The starting design was a 126-residue nanobody, modelled against a mostly helical patch of 6-phosphogluconolactonase from Heyndrickxia.

Target sequence, which may be a single domain of the protein: MQVGEFAKLVNASKDTIRHYEEMKLLKPKWNKNRKDYQEKEVNDFQVIIELKEMGLSLKDIQLLFELKEKVGCGQVELFQGVYKKLIDQLDAVQKEEEILRRRKQALETQAKIIKGYL

Starting nanobody: QVQLQESGGGLVQAGGSLRLSCAASGGTLLISAMAWFRQAPGKAREFAAGINLWFGATDYEDSVKGRFTISRDNAKNTMYLQMNSLKPEDTAVYYCAAIVQRPFVDLAREENYDYWGKGTQVTVSS

Structure prediction before any mutation:
Amino acid sequence: MQVGEFAKLVNASKDTIRHYEEMKLLKPKWNKNRKDYQEKEVNDFQVIIELKEMGLSLKDIQLLFELKEKVGCGQVELFQGVYKKLIDQLDAVQKEEEILRRRKQALETQAKIIKGYL
Amino acid sequence: QVQLQESGGGLVQAGGSLRLSCAASGGTLLISAMAWFRQAPGKAREFAAGINLWFGATDYEDSVKGRFTISRDNAKNTMYLQMNSLKPEDTAVYYCAAIVQRPFVDLAREENYDYWGKGTQVTVSS
């Protein structure tokens, strides 16, 4: 399919798609003088979106895609690489959650005190 | 929407082999995983085998591991289940199922599957 149809299917702007191509996250084949987006590019895009929603950087996603290209699908090395990036991100999110939890407790405490003066 | 059609079921003697096929049509470009579930008479439907399309990861129920092999032909939008060394306890209706747009879900959980086929009967005689 052409880029216009692909953008519609994955609900993304052409600029976002072009950006991911520049980062080599999407590698559509050429058919004559036009890029041809197929099932592989749809699956790649869905994985990029999910990893971004989990908070992985585009650089980390790029490293995972490079690893997949190097070792191939169904390889333990790919699973180990993805697992490590997910665990690193989980650790980061847990630290942020603790910061937010402490901030929430502080606000609750101060709000109760001030409410007592109303 | 995704439509799934199973084929290749039938009657086979214990120790025999069957190959099930699941042809996908419709919005197949959004499929991120596919699986086979099976339901024996009077039992709950249970996971048999699944495949993640991006990772290439496969998962199998312990009772079929080493005997069943799941694979997919991406060009034909068709998933296969090669069933070897069949036993009478493998007798069931086998269902093809697909997950769309969610590449990071547990393949073995029935509730994660968005689309289901009608099923194909596999009967293994003693």
């Amino acid at each position: 399919m052409q880029v216009g149809e692909f953008a519609k299917l994955v609900n993304a702007s052409k600029d976002t798609i072009r950006h991911y191509e520049e980062m080599k996250l999407l590698k559509p084949k050429w058919n004559k003088n036009r890029k041809d987006y197929q099932e592989k590019e749809v699956n790649d895009f869905q994985v990029i979106i999910e990893l971004k929603e989990m908070g992985l950087s585009l650089k980390d996603i790029q490293l995972l895609f490079e690893l997949k290209e190097k070792v191939g699908c169904g390889q333990v090395e790919l699973f180990q690489g993805v697992y490590k990036k997910l665990i690193d991100q989980l650790d980061a999110v847990q630290k942020e959650e603790e910061i937010l939890r402490r901030r929430k407790q502080a606000l609750e405490t101060q709000a109760k005190i001030i409410k007592g003066y109303l | 929407q995704v439509q799934l059609q199973e084929s290749g079921g039938g009657l086979v003697q214990a120790g025999g082999s069957l190959r099930l096929s699941c042809a996908a049509s419709g919005g197949t470009l959004l499929i991120s995983a596919m699986a086979w579930f099976r339901q024996a008479p009077g039992k709950a439907r249970e996971f048999a085998a699944g495949i993640n399309l991006w990772f290439g990861a496969t998962d199998y129920e312990d009772s079929v591991k080493g005997r069943f092999t799941i694979s997919r032909d991406n060009a034909k939008n068709t998933m296969y289940l090669q069933m070897n060394s069949l036993k009478p306890e493998d007798t069931a209706v086998y269902y093809c199922a697909a997950i769309v747009q969610r590449p990071f879900v547990d393949l073995a959980r029935e509730e994660n599957y968005d689309y289901w086929g009608k099923g194909t009967q596999v009967t293994v005689s003693s």

All structures here, and all verdicts on whether binding rose, fell or held, were computed rather than measured. Numbering runs sequentially along each chain, not by an antibody scheme.

All three binding loops reached the target. In CDR2, Trp54 lay against target Asn43, Val47, Phe65 and Lys68, with a hydrogen bond to Asp44 and a backbone hydrogen bond to Lys68. The binder's Phe55 touched target Val82 and bonded backbone to backbone with Gly74, while binder Ala57 met target Phe79.

In CDR3, Gln101 rested on target Gln46, Pro103 on target Val47 and Glu50, and Phe104 on target Val47, Glu50, Leu51 and Met54. Leu29 and Leu30 of CDR1 leaned on target Leu9, and framework Arg72 formed a salt bridge with target Glu39.

## Round 1: position 101

The predicted effect of p.Gln101Arg was an increase in binding. Where glutamine had rested against target Gln46, arginine made a hydrogen bond to the backbone of target Leu9. Its long side chain ends in several hydrogen-bond donors, so it probably supplied an anchor beyond glutamine's reach. This variant became the running best.

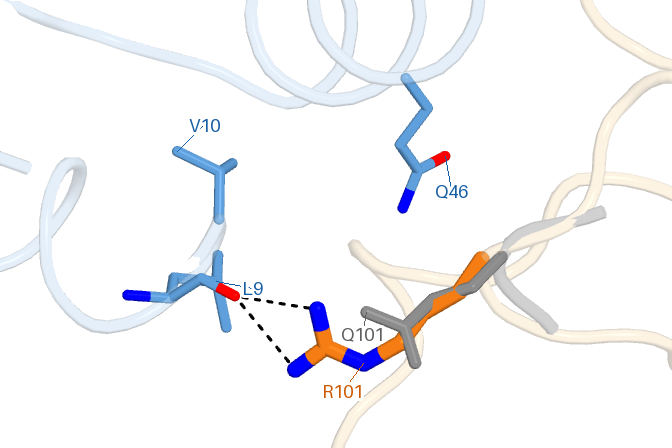
The p.Gln101Arg swap, with the old side chain in gray, the new one in orange, and target Leu9, Val10 and Gln46 in blue. Only one of the repeated predictions is pictured each time, with dashes for its possible hydrogen bonds; the description keeps to bonds found in a majority of the models.

## Round 2: position 30

Taken alone, p.Leu30Ser was expected to leave binding about as tight as in the running best. Leucine had sat against target Leu9, whereas serine only grazed Leu9, Val42 and Asn43. Binder Leu29 also lost touch with target Leu9, while binder Arg101 picked up target Gln46. Either this hydrophobic contact mattered little or the new one compensated. The swap was not kept.

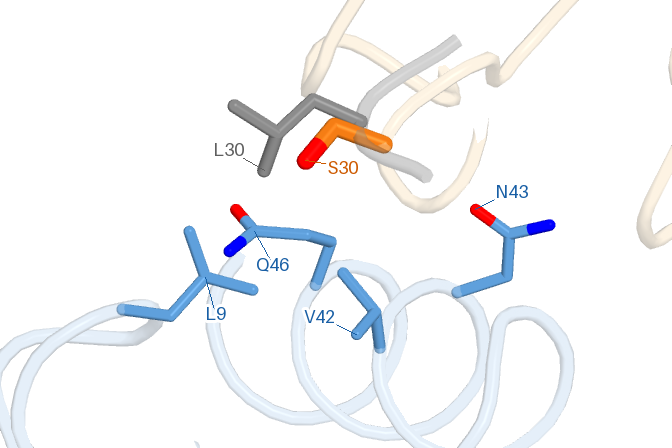
The p.Leu30Ser swap beside target Leu9, Val42, Asn43 and Gln46.

## Round 3: positions 103 and 104

The p.Pro103Leu/p.Phe104Arg variant showed far poorer predicted binding and was dropped. The original pair had covered the target helix from Gln46 to Met54, but the variant could not be placed reliably. Putting a charge against target Val47, Leu51 and Met54 was a plausible cause, though the two swaps were not separated.

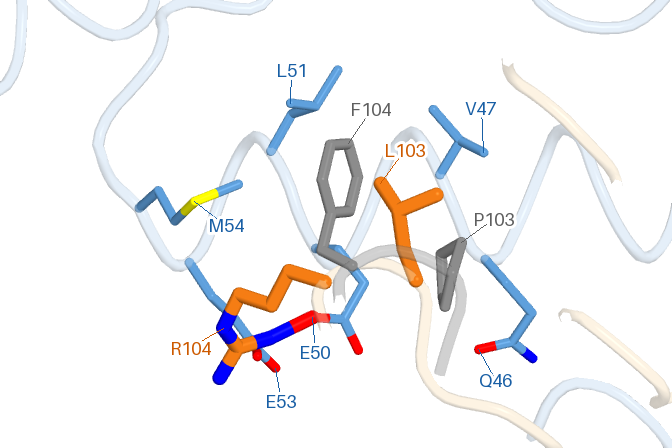
The p.Pro103Leu/p.Phe104Arg swaps with target Gln46, Val47, Glu50, Leu51 and Met54.

## Round 4: position 57

Introduced into the running best, p.Ala57Phe produced a loss in modelled binding. Both alanine and phenylalanine touched target Phe79, so the larger side chain found no new partner. Two aromatic rings can pair well, but this spot may have had room only for something small. Alanine stayed.

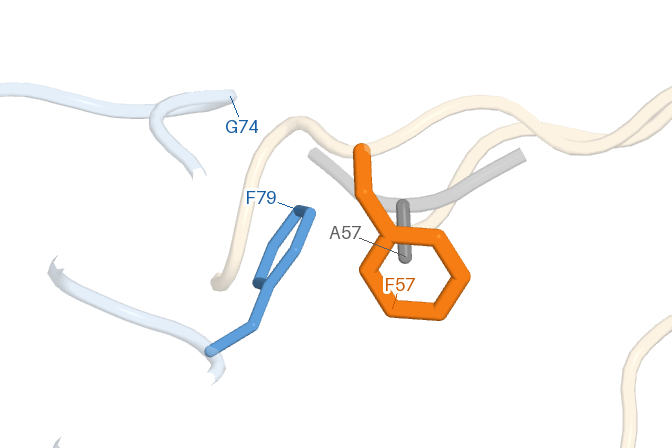
The p.Ala57Phe swap near target Gly74 and Phe79.

## Round 5: positions 55 and 104

As a variant of the running best, p.Phe55Leu/p.Phe104Tyr was predicted to be a weaker binder. Binder Leu55 kept the backbone bond to target Gly74 but touched Leu78 and Phe79 instead of Val82. Binder Tyr104 kept phenylalanine's partners, while neighbouring Pro103 lost target Gln46. The cost could have come from removing one ring or from adding a hydroxyl to the other in a largely nonpolar site. Neither swap was retained.

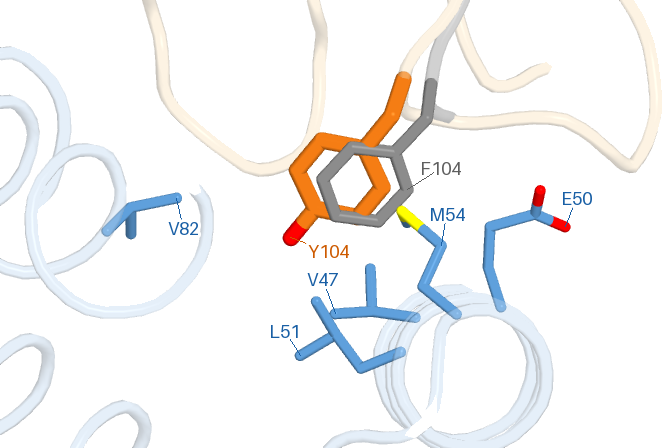
The p.Phe104Tyr swap among target Val47, Glu50, Leu51, Met54 and Val82.

## Round 6: positions 57 and 103

For p.Ala57Leu/p.Pro103Lys, the computed change in binding was a decrease. Binder Leu57 touched target Phe79, as alanine had. Binder Lys103 kept proline's partners and added a hydrogen bond to target Asn43, and both it and Phe104 gained backbone hydrogen bonds to target Glu50. The extra contacts did not explain the decline. Bulk at position 57 would fit round 4, but lysine could also have contributed. The pair was set aside.

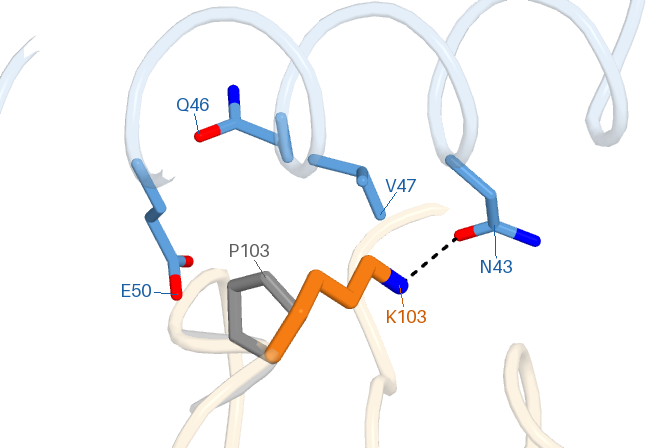
The p.Pro103Lys swap with target Asn43, Gln46, Val47 and Glu50.

## Round 7: position 55

With p.Phe55Trp alone, the nanobody was expected to bind less tightly than the running best. Tryptophan preserved the backbone bond to target Gly74 and the contact with Val82, and it also reached Phe79. The larger ring may have fitted awkwardly, although the contacts revealed no clear penalty. Phenylalanine remained.

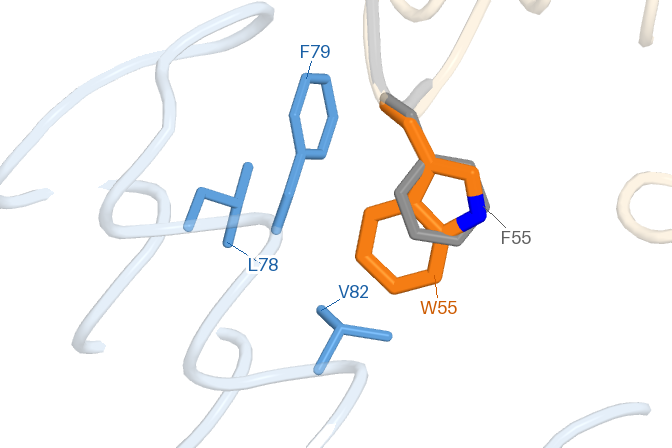
The p.Phe55Trp swap beside target Leu78, Phe79 and Val82.

## Round 8: position 54

The p.Trp54Asn variant showed much poorer computed binding and was discarded. Tryptophan had spanned target Asn43, Val47, Phe65 and Lys68 while hydrogen bonding to Asp44. With asparagine, no dependable arrangement of the complex emerged. Asparagine can donate a hydrogen bond too, but it presumably lacked the reach and broad surface of the indole ring.

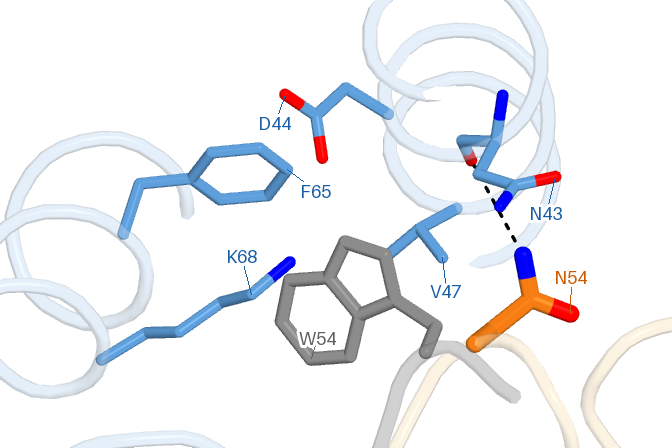
The p.Trp54Asn swap with target Asn43, Asp44, Val47, Phe65 and Lys68.

## Round 9: positions 29 and 103

Added to the running best, p.Leu29Ala/p.Pro103Asn produced a predicted gain in binding. Binder Leu29 had pressed on target Leu9 and Glu39; alanine merely brushed them and Val42. Proline had lain against target Gln46, Val47 and Glu50; asparagine kept Val47 and made both side-chain and backbone hydrogen bonds with Glu50.

Nearby, binder Thr28 gained a hydrogen bond to target Glu39, and binder Arg101 settled against target Gln46. Better polar pairing with the two glutamates may have helped, though neither swap could be credited alone. Both entered the running best.

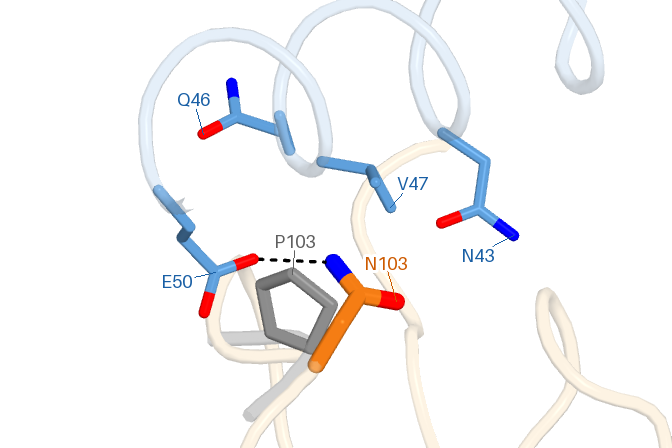
The p.Pro103Asn swap alongside target Asn43, Gln46, Val47 and Glu50.

## Round 10: position 56

The predicted change in binding for p.Gly56Asp was essentially nil. Glycine had hardly reached target Cys73 and Gly74, whereas aspartate rested on Cys73. Meanwhile, binder Thr28 lost its hydrogen bond to target Glu39, so a gain and a loss may have cancelled. The running best stayed as it was.

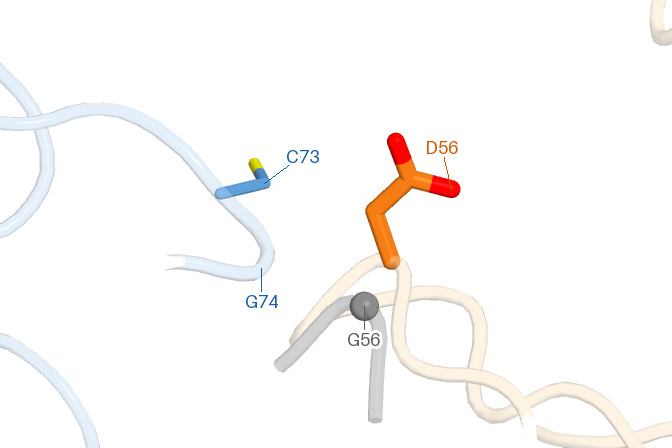
The p.Gly56Asp swap next to target Cys73 and Gly74.

## Round 11: positions 30 and 104

The p.Leu30Ile/p.Phe104Ser variant was expected to bind far less tightly than the running best and was dropped. Isoleucine maintained the contact with target Leu9. Serine hydrogen bonded to target Glu50, which binder Asn103 now also leaned on, but phenylalanine's contacts with target Val47, Leu51 and Met54 vanished. Since position 30 had tolerated a more drastic swap, uncovering this hydrophobic patch was the likelier cause.

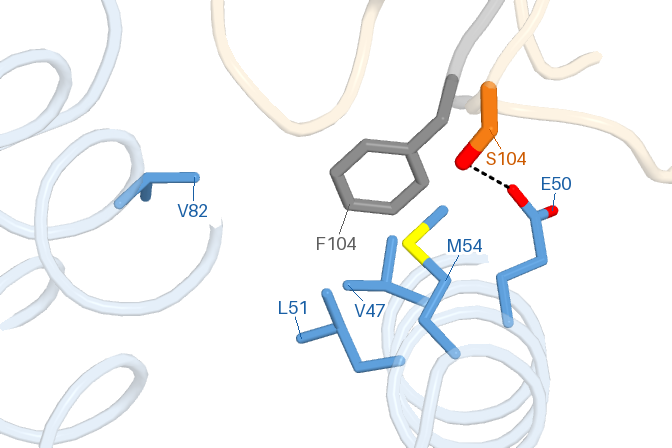
The p.Phe104Ser swap with target Val47, Glu50, Leu51, Met54 and Val82.

## Round 12: positions 54 and 104

The p.Trp54Leu/p.Phe104Tyr variant showed sharply poorer predicted binding and was not kept. Both original rings had sat against target Val47 and the surrounding surface, and the variant's placement was too uncertain to read new contacts. Leucine's side chain cannot reproduce tryptophan's hydrogen bond to target Asp44 and covers less area. That may explain much of the loss, though tyrosine's share was unknown.

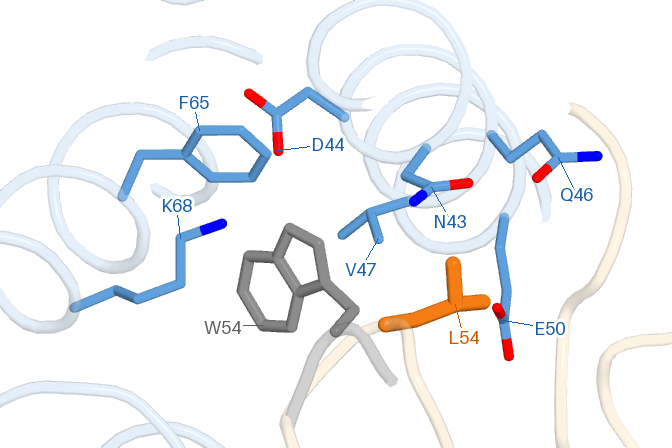
The p.Trp54Leu swap amid target Asn43, Asp44, Val47, Phe65 and Lys68.

## Round 13: position 54

Placed in the running best, p.Trp54Lys produced a large loss in computed binding. Tryptophan's network of contacts gave way to a complex with no trustworthy geometry. Lysine might in principle pair with target Asp44, but it offers no flat face to Val47 and Phe65 and would bring positive charge near Lys68. As with asparagine, the missing ring seemed the simplest explanation. Tryptophan stayed.

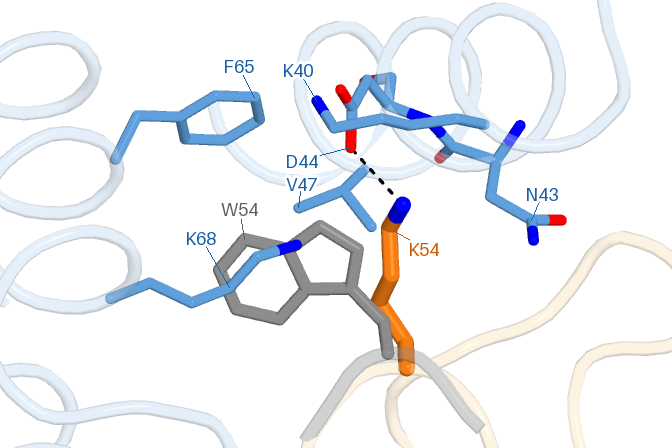
The p.Trp54Lys swap with target Lys40, Asn43, Asp44, Val47, Phe65 and Lys68.

## Round 14: position 103

As a variant of the running best, p.Asn103His was predicted to be about equally effective. Histidine preserved asparagine's contact with target Val47 and its hydrogen bonds to Glu50, and added a bond to Asn43 and closer contact with both polar residues. Those additions brought no evident benefit, suggesting that asparagine already met the site's needs. It was retained.

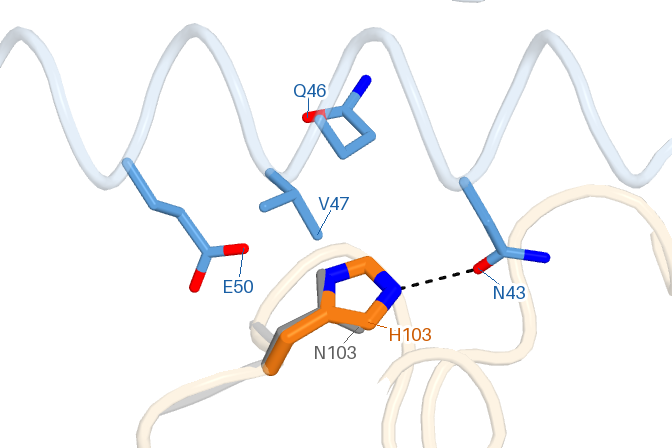
The p.Asn103His swap near target Asn43, Gln46, Val47 and Glu50.

## Round 15: positions 101 and 104

The modelled effect of p.Arg101Tyr/p.Phe104His was a steep decrease in binding. Tyrosine stayed against target Gln46 but lacked arginine's bond to the Leu9 backbone. Histidine kept target Glu50 and Met54 while losing Val47, Leu51 and the backbone bond to Glu50. New contacts from binder Ala29 to target Val42 and binder Asn103 to target Glu50 apparently could not compensate. Either swap could have hurt, and both were dropped.

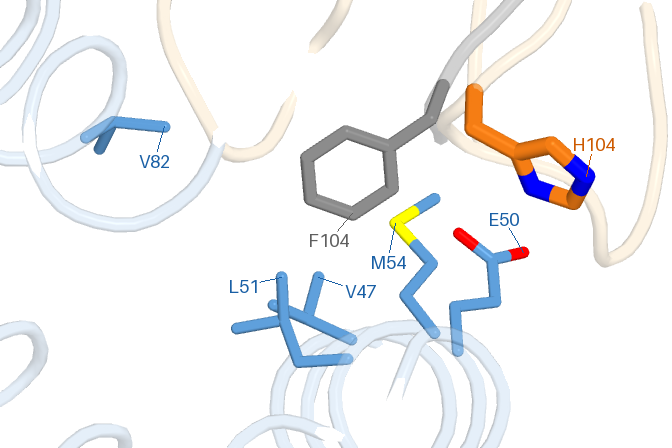
The p.Phe104His swap beside target Val47, Glu50, Leu51, Met54 and Val82.

## Round 16: position 104

On its own, p.Phe104Lys was expected to make binding much weaker than in the running best. The variant found no convincing position on the target and was discarded. Although target Glu50 offered an opposite charge, the phenyl ring had also covered Val47, Leu51 and Met54. This single swap isolated position 104 and suggested that nonpolar coverage mattered more than a possible salt bridge.

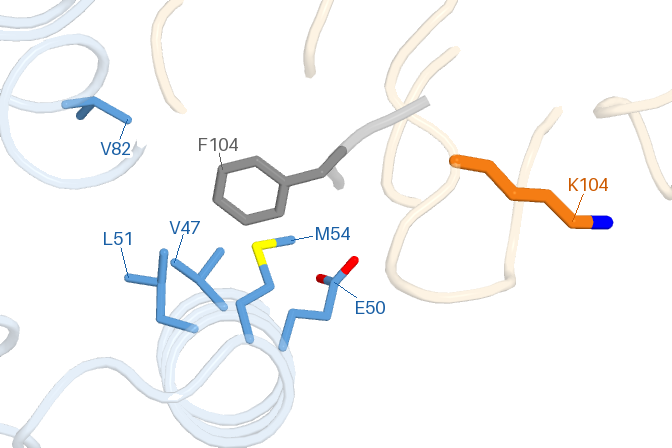
The p.Phe104Lys variant laid onto the earlier design's pose, with target Val47, Glu50, Leu51, Met54 and Val82.

## Round 17: positions 52 and 56

The p.Asn52Arg/p.Gly56Asp variant showed better predicted binding and became the running best. Binder Asp56 again rested on target Cys73, which glycine had only skimmed, and binder Phe55 lost target Val82. Neither asparagine nor arginine at position 52 made a lasting contact with the target.

Because p.Gly56Asp alone had been neutral in the same background, the gain appeared to need Arg52, by itself or together with Asp56. The contacts did not reveal why, though an effect on loop shape or charge was possible.

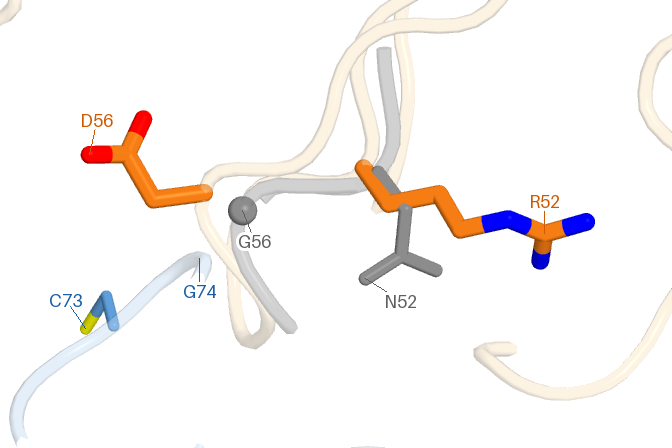
The p.Asn52Arg/p.Gly56Asp swaps with target Cys73 and Gly74.

## The resulting design and what the target favors

The best design overall carried p.Leu29Ala/p.Asn52Arg/p.Gly56Asp/p.Gln101Arg/p.Pro103Asn. It was predicted to bind far better than the start, with a confidently modelled interface.

Final nanobody: QVQLQESGGGLVQAGGSLRLSCAASGGTALISAMAWFRQAPGKAREFAAGIRLWFDATDYEDSVKGRFTISRDNAKNTMYLQMNSLKPEDTAVYYCAAIVRRNFVDLAREENYDYWGKGTQVTVSS

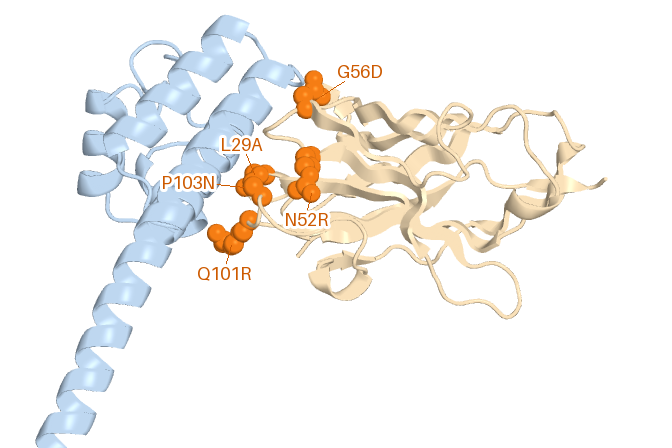
The whole final complex, with the target in pale blue, the binder in pale orange and the side chains that differ from the start as orange spheres.

The predictions favor a binder built around two aromatic anchors. Trp54 covers target Val47, Phe65 and Lys68 while bonding to Asp44, and binder Phe104 covers target Val47, Leu51 and Met54. In support, they favor phenylalanine at binder position 55, with its backbone bonded to target Gly74, and a small residue at 57 facing target Phe79.

Around that core, they favor well-placed polar groups: arginine at 101 reaching the target's Leu9 backbone, and asparagine or histidine at 103 bonding to target Glu50. The gain with Asn103 came alongside a small Ala29, and Arg52 likewise helped in the company of Asp56. Binder position 30 tolerated serine, while the salt bridge from binder Arg72 to target Glu39 persisted but was never tested.

The predictions argue against small or charged replacements at binder positions 54 and 104, and against extra bulk at 55 and 57. Even similar rings at 104 appeared only in variants computed to be weaker, always with a second swap. They favor keeping the aromatic core intact and tuning the polar residues around it.